User: The target is tubulin-specific chaperone A from Araneus ventricosus, possibly one domain of it: MPVDSKLLKKQRKSFRTSFTVCAKKIEDELIKKAPQLNKLSILKSQIRDKFARLETCQAEISNLILKVEDAEQAYEEDFLSAEKYRDNYIELCSQIEQMCLKDSSTKDLSEKRI

The starting binder is a nanobody: EVQLVESGGGLVQPGGSLRLSCAASGFRFGLASFSWVRQAPGKGLEWIGRIDKRGTTDYNPSLESLVTISRDNSKNTLYLQMNSLRAEDTATYYCARTFMFFEDPDDFFFYYWGQGTTVTVSS

Here is the predicted structure of the unmutated complex.
Amino acid sequence: MPVDSKLLKKQRKSFRTSFTVCAKKIEDELIKKAPQLNKLSILKSQIRDKFARLETCQAEISNLILKVEDAEQAYEEDFLSAEKYRDNYIELCSQIEQMCLKDSSTKDLSEKRI
Amino acid sequence: EVQLVESGGGLVQPGGSLRLSCAASGFRFGLASFSWVRQAPGKGLEWIGRIDKRGTTDYNPSLESLVTISRDNSKNTLYLQMNSLRAEDTATYYCARTFMFFEDPDDFFFYYWGQGTTVTVSS
């Protein structure tokens, strides 16, 4: 039996909260005067897992919405809501990657011998 | 240590204007987003608006005509300009470091807060 939309939306709220808490930790670290790259690397792995779980739940909700007649407006509204989390995830991961590249290029120059 | 300190509150007559300041320290101000929030006596928190690191603002629609949020990254200072003040604008005003996008503006989820500055609009 498929899970009804009320249960899936409760699960999505939990996954969105878990994602948001992790996103906050990343933002807090990124704005420090001396961000710790090892901490950001761990947080990036954590938010990736949380985002994957959220996207699995979101796909199930999207499929249920599309099964209802005249679903176009409801689907579009839900899709745009979900896009906010996708954009946030991509932005945070990009900022972590850029910080790691900046630090790596400085250290690579000092340690190359061959 | 993260610190936000609001200032510029006081007594103002109806129809007057006031500029509040928020001095920030302990983090890279230019990378952060901020909100202004107020609490009238005996009422809940009301979101006024926010400003992101690029200077883009977003306002509570009910207050949009009365307020302007700005920032000066060279001084690590956030501003709230308020005009045409009314008795119902009497409140304690807070600046808060906010997070990127995705939260309902009324969801003040784990912001860093200042101590607040009190504005009284009275004859």

Where do they meet?

Expert: Mostly on target helices, around K24 to I31 and K84 to E91. Numbering runs sequentially along each chain, without an antibody scheme. The binder's CDR3 lies against both stretches, while CDR1 meets target I31 and the loop after it. All structures and binding changes here come from computational prediction, with nothing measured in a laboratory. Each round compares a variant with the incumbent, the best design so far.

User: What happens with F99Y and F101D together?

Expert: In CDR3, F99 rests against target K24, E27 and D28, and F101 against K84. Computed binding goes down sharply, so the start remains the incumbent. The variant cannot be placed reliably, and this round alone cannot separate the two replacements.

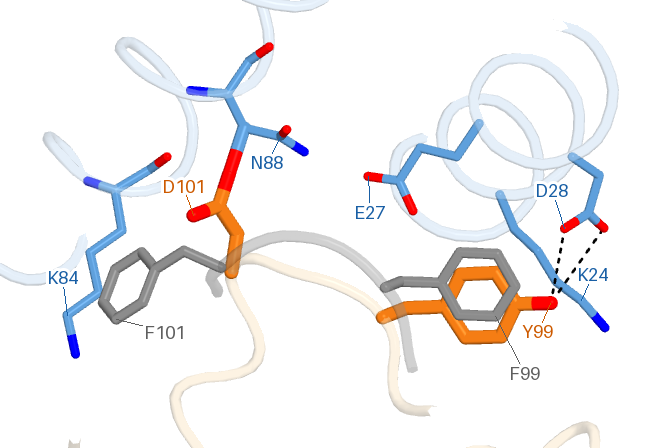
F99Y and F101D, with old side chains gray, new ones orange, and target K24, E27, D28, K84 and N88 blue. Each close-up shows one of several predicted models, with close polar atoms joined by dashes; the text follows the consensus of the predictions, so the two can differ.

User: What about R97F?

Expert: R97 in CDR3 forms a salt bridge with target D28 and touches I31. The variant is a poorer predicted binder and is set aside. Its position on the target is uncertain, but phenylalanine cannot pair with a carboxylate, which probably matters.

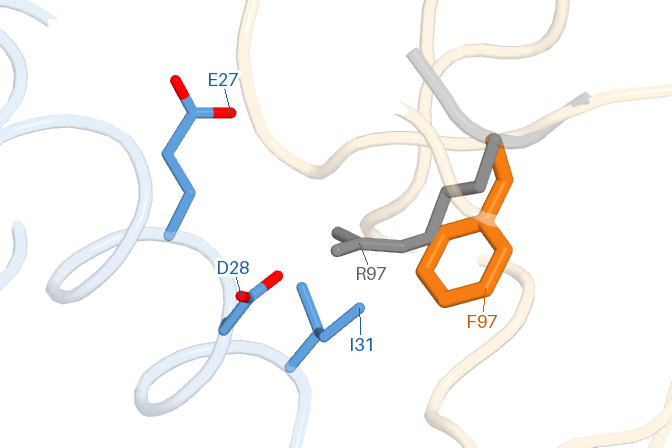
R97F, overlaid on the incumbent's pose, with target E27, D28 and I31.

User: And F99Y alone?

Expert: This changes only the ring lying against target K24, E27 and D28. The modelled interaction gets stronger, making this the incumbent. Y99 keeps that packing and adds a hydrogen bond to D28, a likely benefit of its hydroxyl. That points to F101D as the liability in the earlier pair.

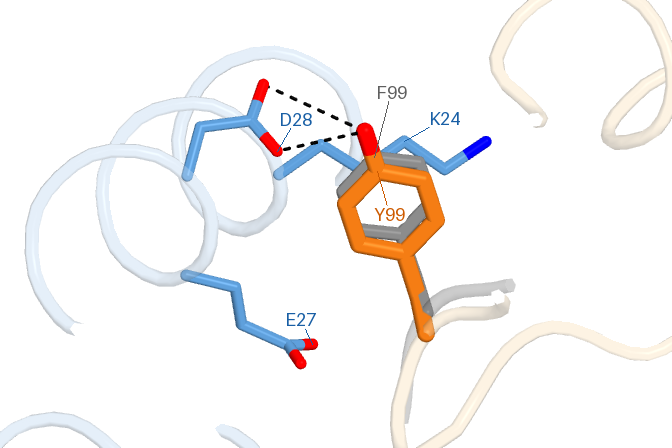
F99Y beside target K24, E27 and D28.

User: How does Y99D compare?

Expert: Y99 supplies the packing and hydrogen bond just described. The replacement is predicted to impair binding severely, so tyrosine stays. No dependable pose emerges. Plausibly, losing the ring removes contact surface while the new negative charge repels target E27 and D28.

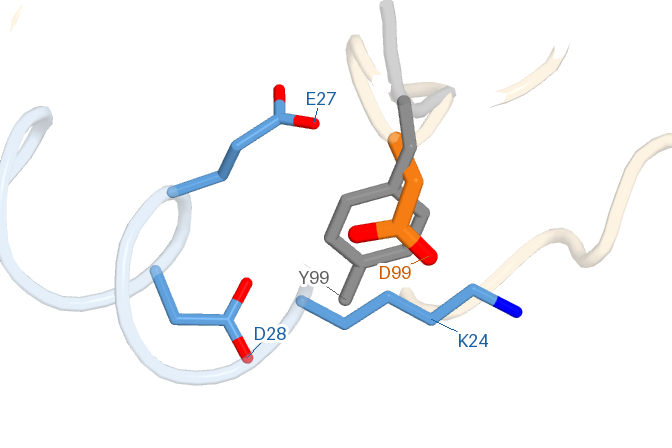
Y99D, overlaid on the incumbent's pose, with target K24, E27 and D28.

User: What does F101E do?

Expert: In the incumbent, F101 sits against target K84, Y85 and N88. The variant underperforms badly in silico and is dropped. Its contacts are too uncertain to read, but the result suggests that this patch prefers nonpolar packing to an acid, despite the nearby lysine.

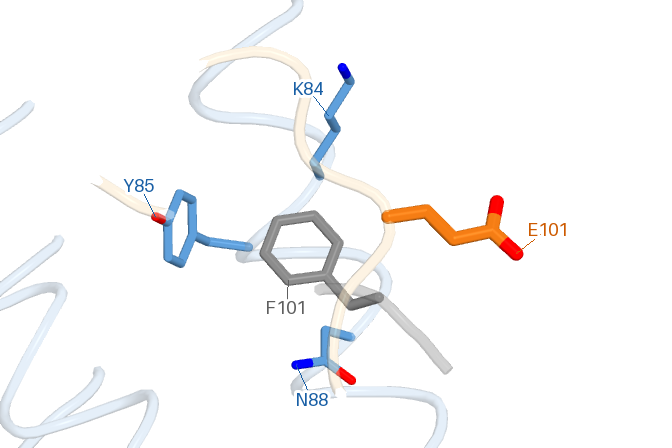
F101E near target K84, Y85 and N88.

User: And D107T with F110I?

Expert: Neither CDR3 residue touches the target consistently in the incumbent. Computed binding goes down, and neither replacement is kept. T107 meets target T20, I110 meets K24, and the binder shifts. Binder L31, F102 and Y112 gain contacts, but M100 loses its backbone hydrogen bond to target E27 and its packing against L92. Those losses may outweigh the gains, though neither replacement can be blamed individually.

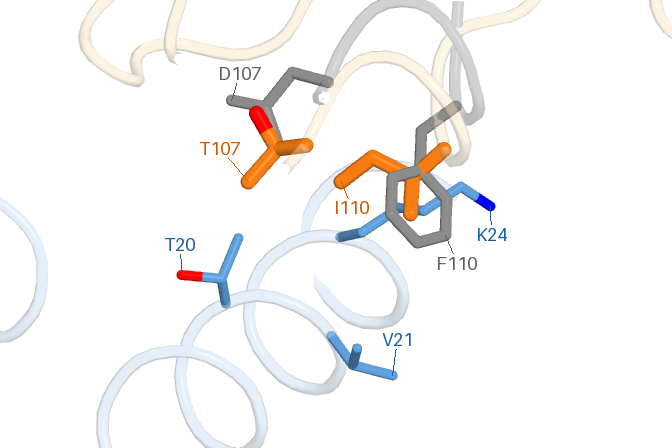
D107T and F110I with target T20, V21 and K24.

User: How does R97H fare?

Expert: R97 still pairs with target D28 and leans on I31. The modelled interaction gets weaker, so arginine stays. H97 keeps the I31 contact but loses the salt bridge, while binder Y111 comes against D28. Both replacements at 97 suggest that arginine's charge and reach matter.

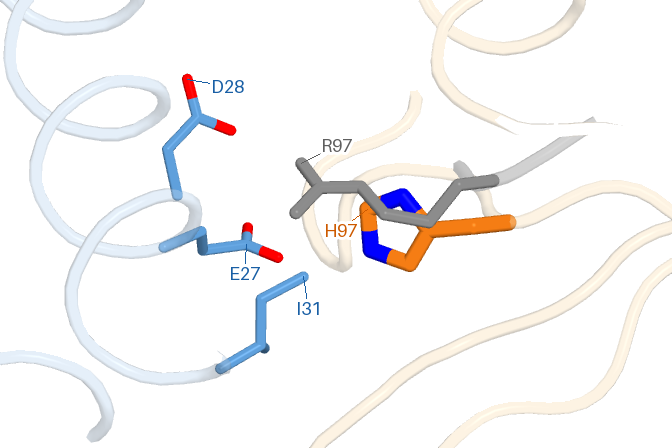
R97H beside target E27, D28 and I31.

User: What about K53H, in CDR2?

Expert: K53 only grazes target E91 and Q95. This variant outperforms in silico and becomes the incumbent. H53 hydrogen bonds to both and rests against E91, while binder R28 gains contact with target M99. The compact ring may present its polar atoms more favorably than flexible lysine does.

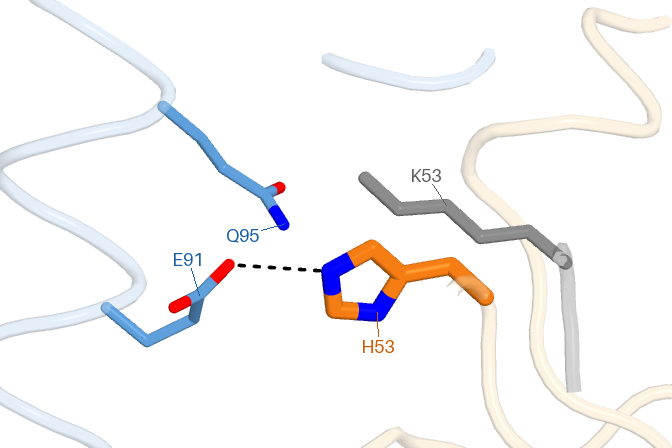
K53H with target E91 and Q95.

User: What follows from F101P plus Y111L?

Expert: F101 now touches target T20 and N88, while Y111, also in CDR3, has no regular partner. The result is a much poorer predicted binder, and the incumbent stands. There is no trustworthy pose. Proline could remove packing and distort the loop, but its effect is not separated from that of Y111L.

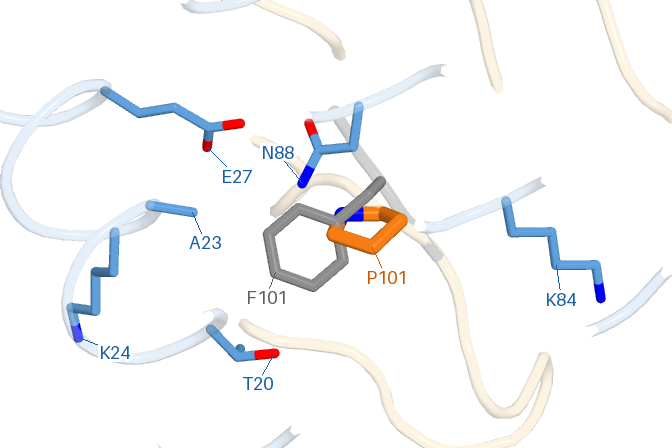
F101P among target T20, K24, E27, K84 and N88.

User: And F102I?

Expert: F102 in CDR3 touches target Y85 and N88 in the starting design but has no persistent contact in the incumbent. Computed binding goes up, and I102 is carried forward. It has no persistent contact either, so the contacts do not explain the gain.

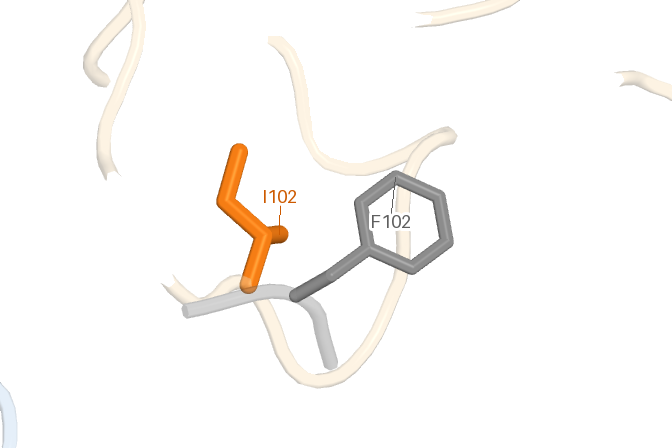
F102I, with no target residue near enough to draw.

User: What does F110E change?

Expert: F110 currently lies against target K24. Predicted binding is about the same, so the incumbent stays. E110 makes a salt bridge with K24. Meanwhile, binder R28 gains packing on target K33 but loses its P35 contact and its hydrogen bonds to the K32 and K33 backbone. These changes may cancel out.

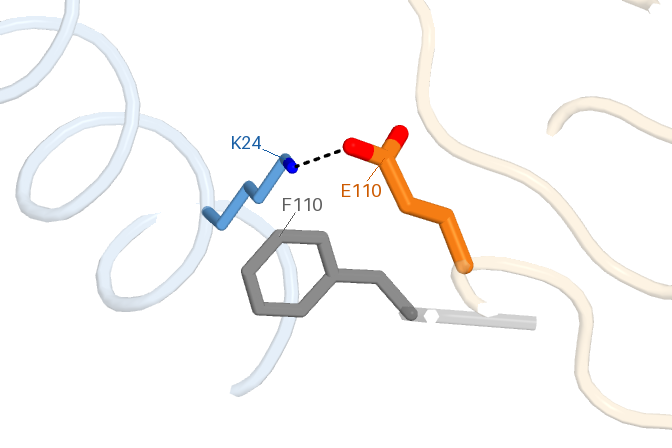
F110E beside target K24.

User: How about H53R with E103D?

Expert: H53 hydrogen bonds to target E91 and Q95, and E103 in CDR3 to Y85. The modelled interaction gets much weaker, and both replacements are dropped. R53 forms a salt bridge with E91 and touches Q95, while D103 still bonds to Y85 and packs against it. Binder R28 exchanges its bonds to the target's K32 and K33 backbone for one to L30, and leaves P35. That rearrangement may contribute, but the cost cannot be assigned to either replacement.

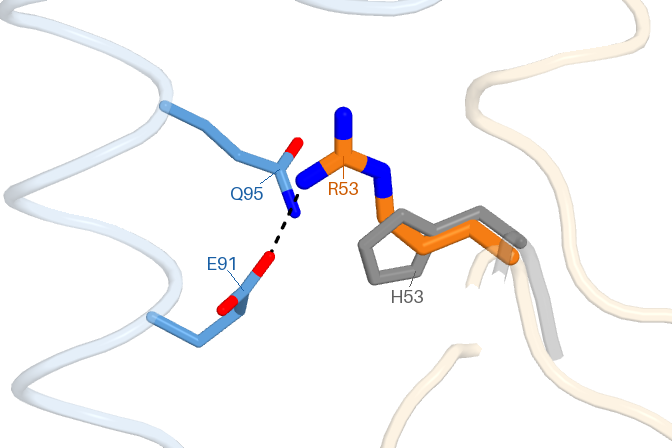
H53R with target E91 and Q95.

User: What about F27L, in CDR1?

Expert: F27 rests on target I31. Computed binding is essentially unchanged, so F27 stays. L27 preserves the contact and adds a backbone hydrogen bond to target K33 without evident benefit. An aromatic ring seems unnecessary here.

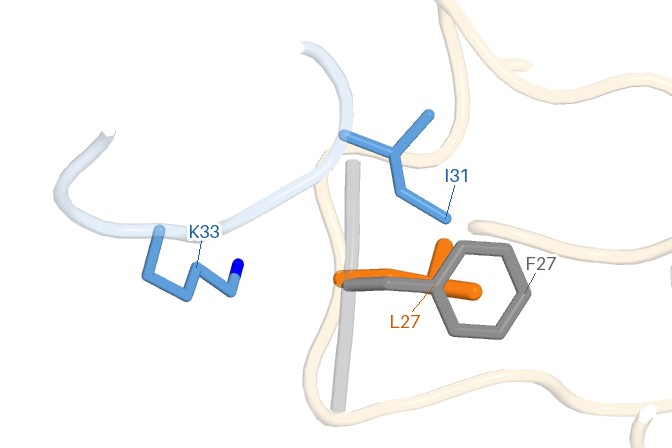
F27L near target I31 and K33.

User: And F101L together with F110D?

Expert: F101 contacts target K84, Y85 and N88, and F110 contacts K24. The pair is predicted to improve binding and gives a new incumbent. L101 keeps the same partners, while D110 stays against K24 and adds a salt bridge. Leucine's fit, the charge pairing or both could be responsible. The neutral F110E result cautions against crediting the salt bridge alone.

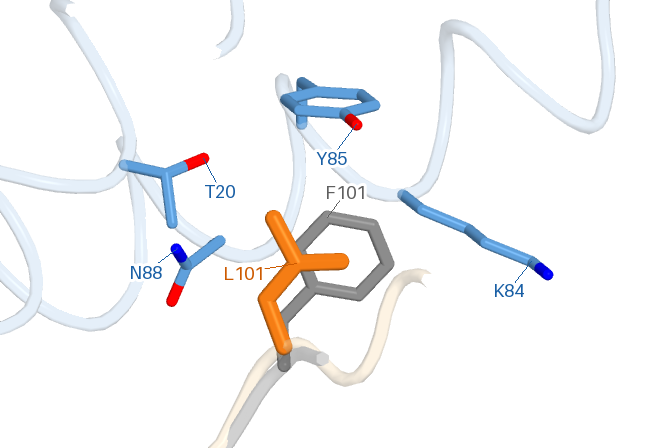
F101L with target T20, K84, Y85 and N88.

User: How does F27M compare?

Expert: F27 still sits against target I31. The variant performs about equally in silico and is not adopted. M27 touches I31 too, again suggesting that various nonpolar side chains suit this hydrophobic spot.

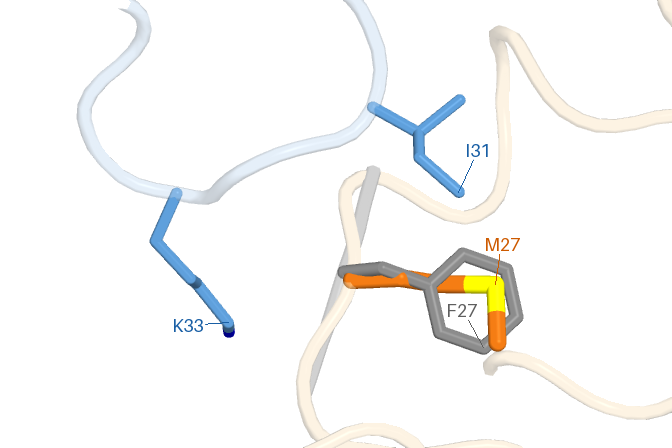
F27M near target I31 and K33.

User: What happens with D110Y?

Expert: D110 has both packing and a salt bridge with target K24. The modelled interaction holds roughly steady, so D110 remains. Y110 keeps only the packing. A ring against lysine's hydrocarbon stem may serve about as well as an acid near its charged tip.

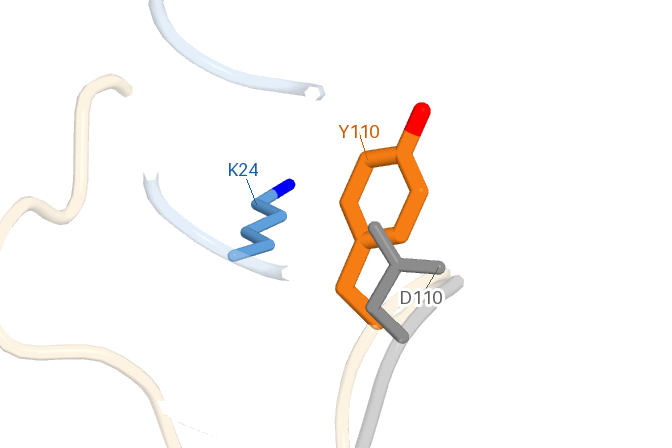
D110Y beside target K24.

User: And L101W?

Expert: L101 nestles against target K84, Y85 and N88. Computed binding goes down steeply, so leucine stays. W101 touches K84 and N88 but not Y85, and binder E103 also loses its packing on Y85. Tryptophan is probably too bulky for this arrangement.

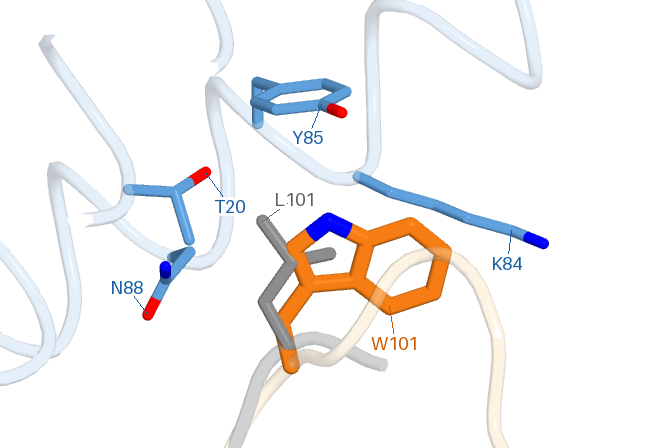
L101W with target T20, K84, Y85 and N88.

User: Which design ranks highest overall?

Expert: The one carrying K53H, F99Y, F101L, F102I and D110 in place of F110. It is a far better predicted binder than the start, and its interface is modelled with confidence.

Its sequence is: EVQLVESGGGLVQPGGSLRLSCAASGFRFGLASFSWVRQAPGKGLEWIGRIDHRGTTDYNPSLESLVTISRDNSKNTLYLQMNSLRAEDTATYYCARTYMLIEDPDDFFDYYWGQGTTVTVSS

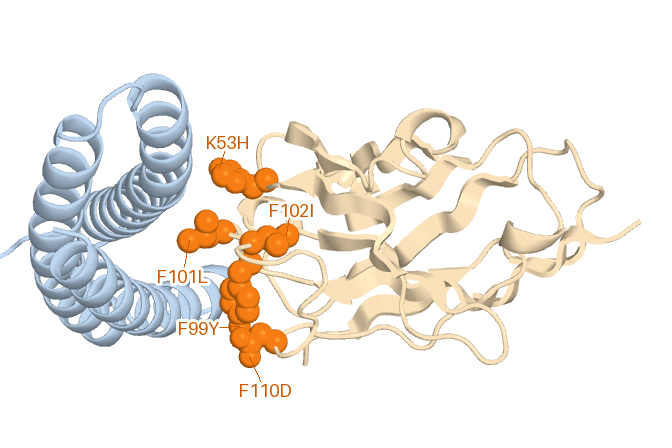
The whole final complex, with the target pale blue, the binder pale orange, and side chains that differ from the start as orange spheres.

User: What does this target want from a binder?

Expert: The predictions favor a CDR3 that engages both helical stretches. On one side, arginine at 97 pairs with target D28, and tyrosine at 99 covers K24, E27 and D28 while hydrogen bonding to D28. Binder M100 spans target E27 and E91. On the other side, position 101 suits a moderately sized hydrophobe, leucine or phenylalanine, against target K84, Y85 and N88, with binder E103 bonding to Y85. Isoleucine is favored over phenylalanine at 102, for reasons that remain unclear.

In CDR2, histidine at 53 hydrogen bonds to target E91, alongside a salt bridge from binder R54. In CDR1, R28 holds the target's backbone from I31 to K33. Binder position 27 accepts several nonpolar side chains, and 110 accepts an acid or an aromatic ring.

The predictions argue against removing the positive charge at 97, placing acids at 99 or 101, or enlarging 101 to tryptophan. Proline at 101 is suspect too, though it appears only in a pair. Extra contacts, even salt bridges, are not expected to help reliably when existing ones are disturbed.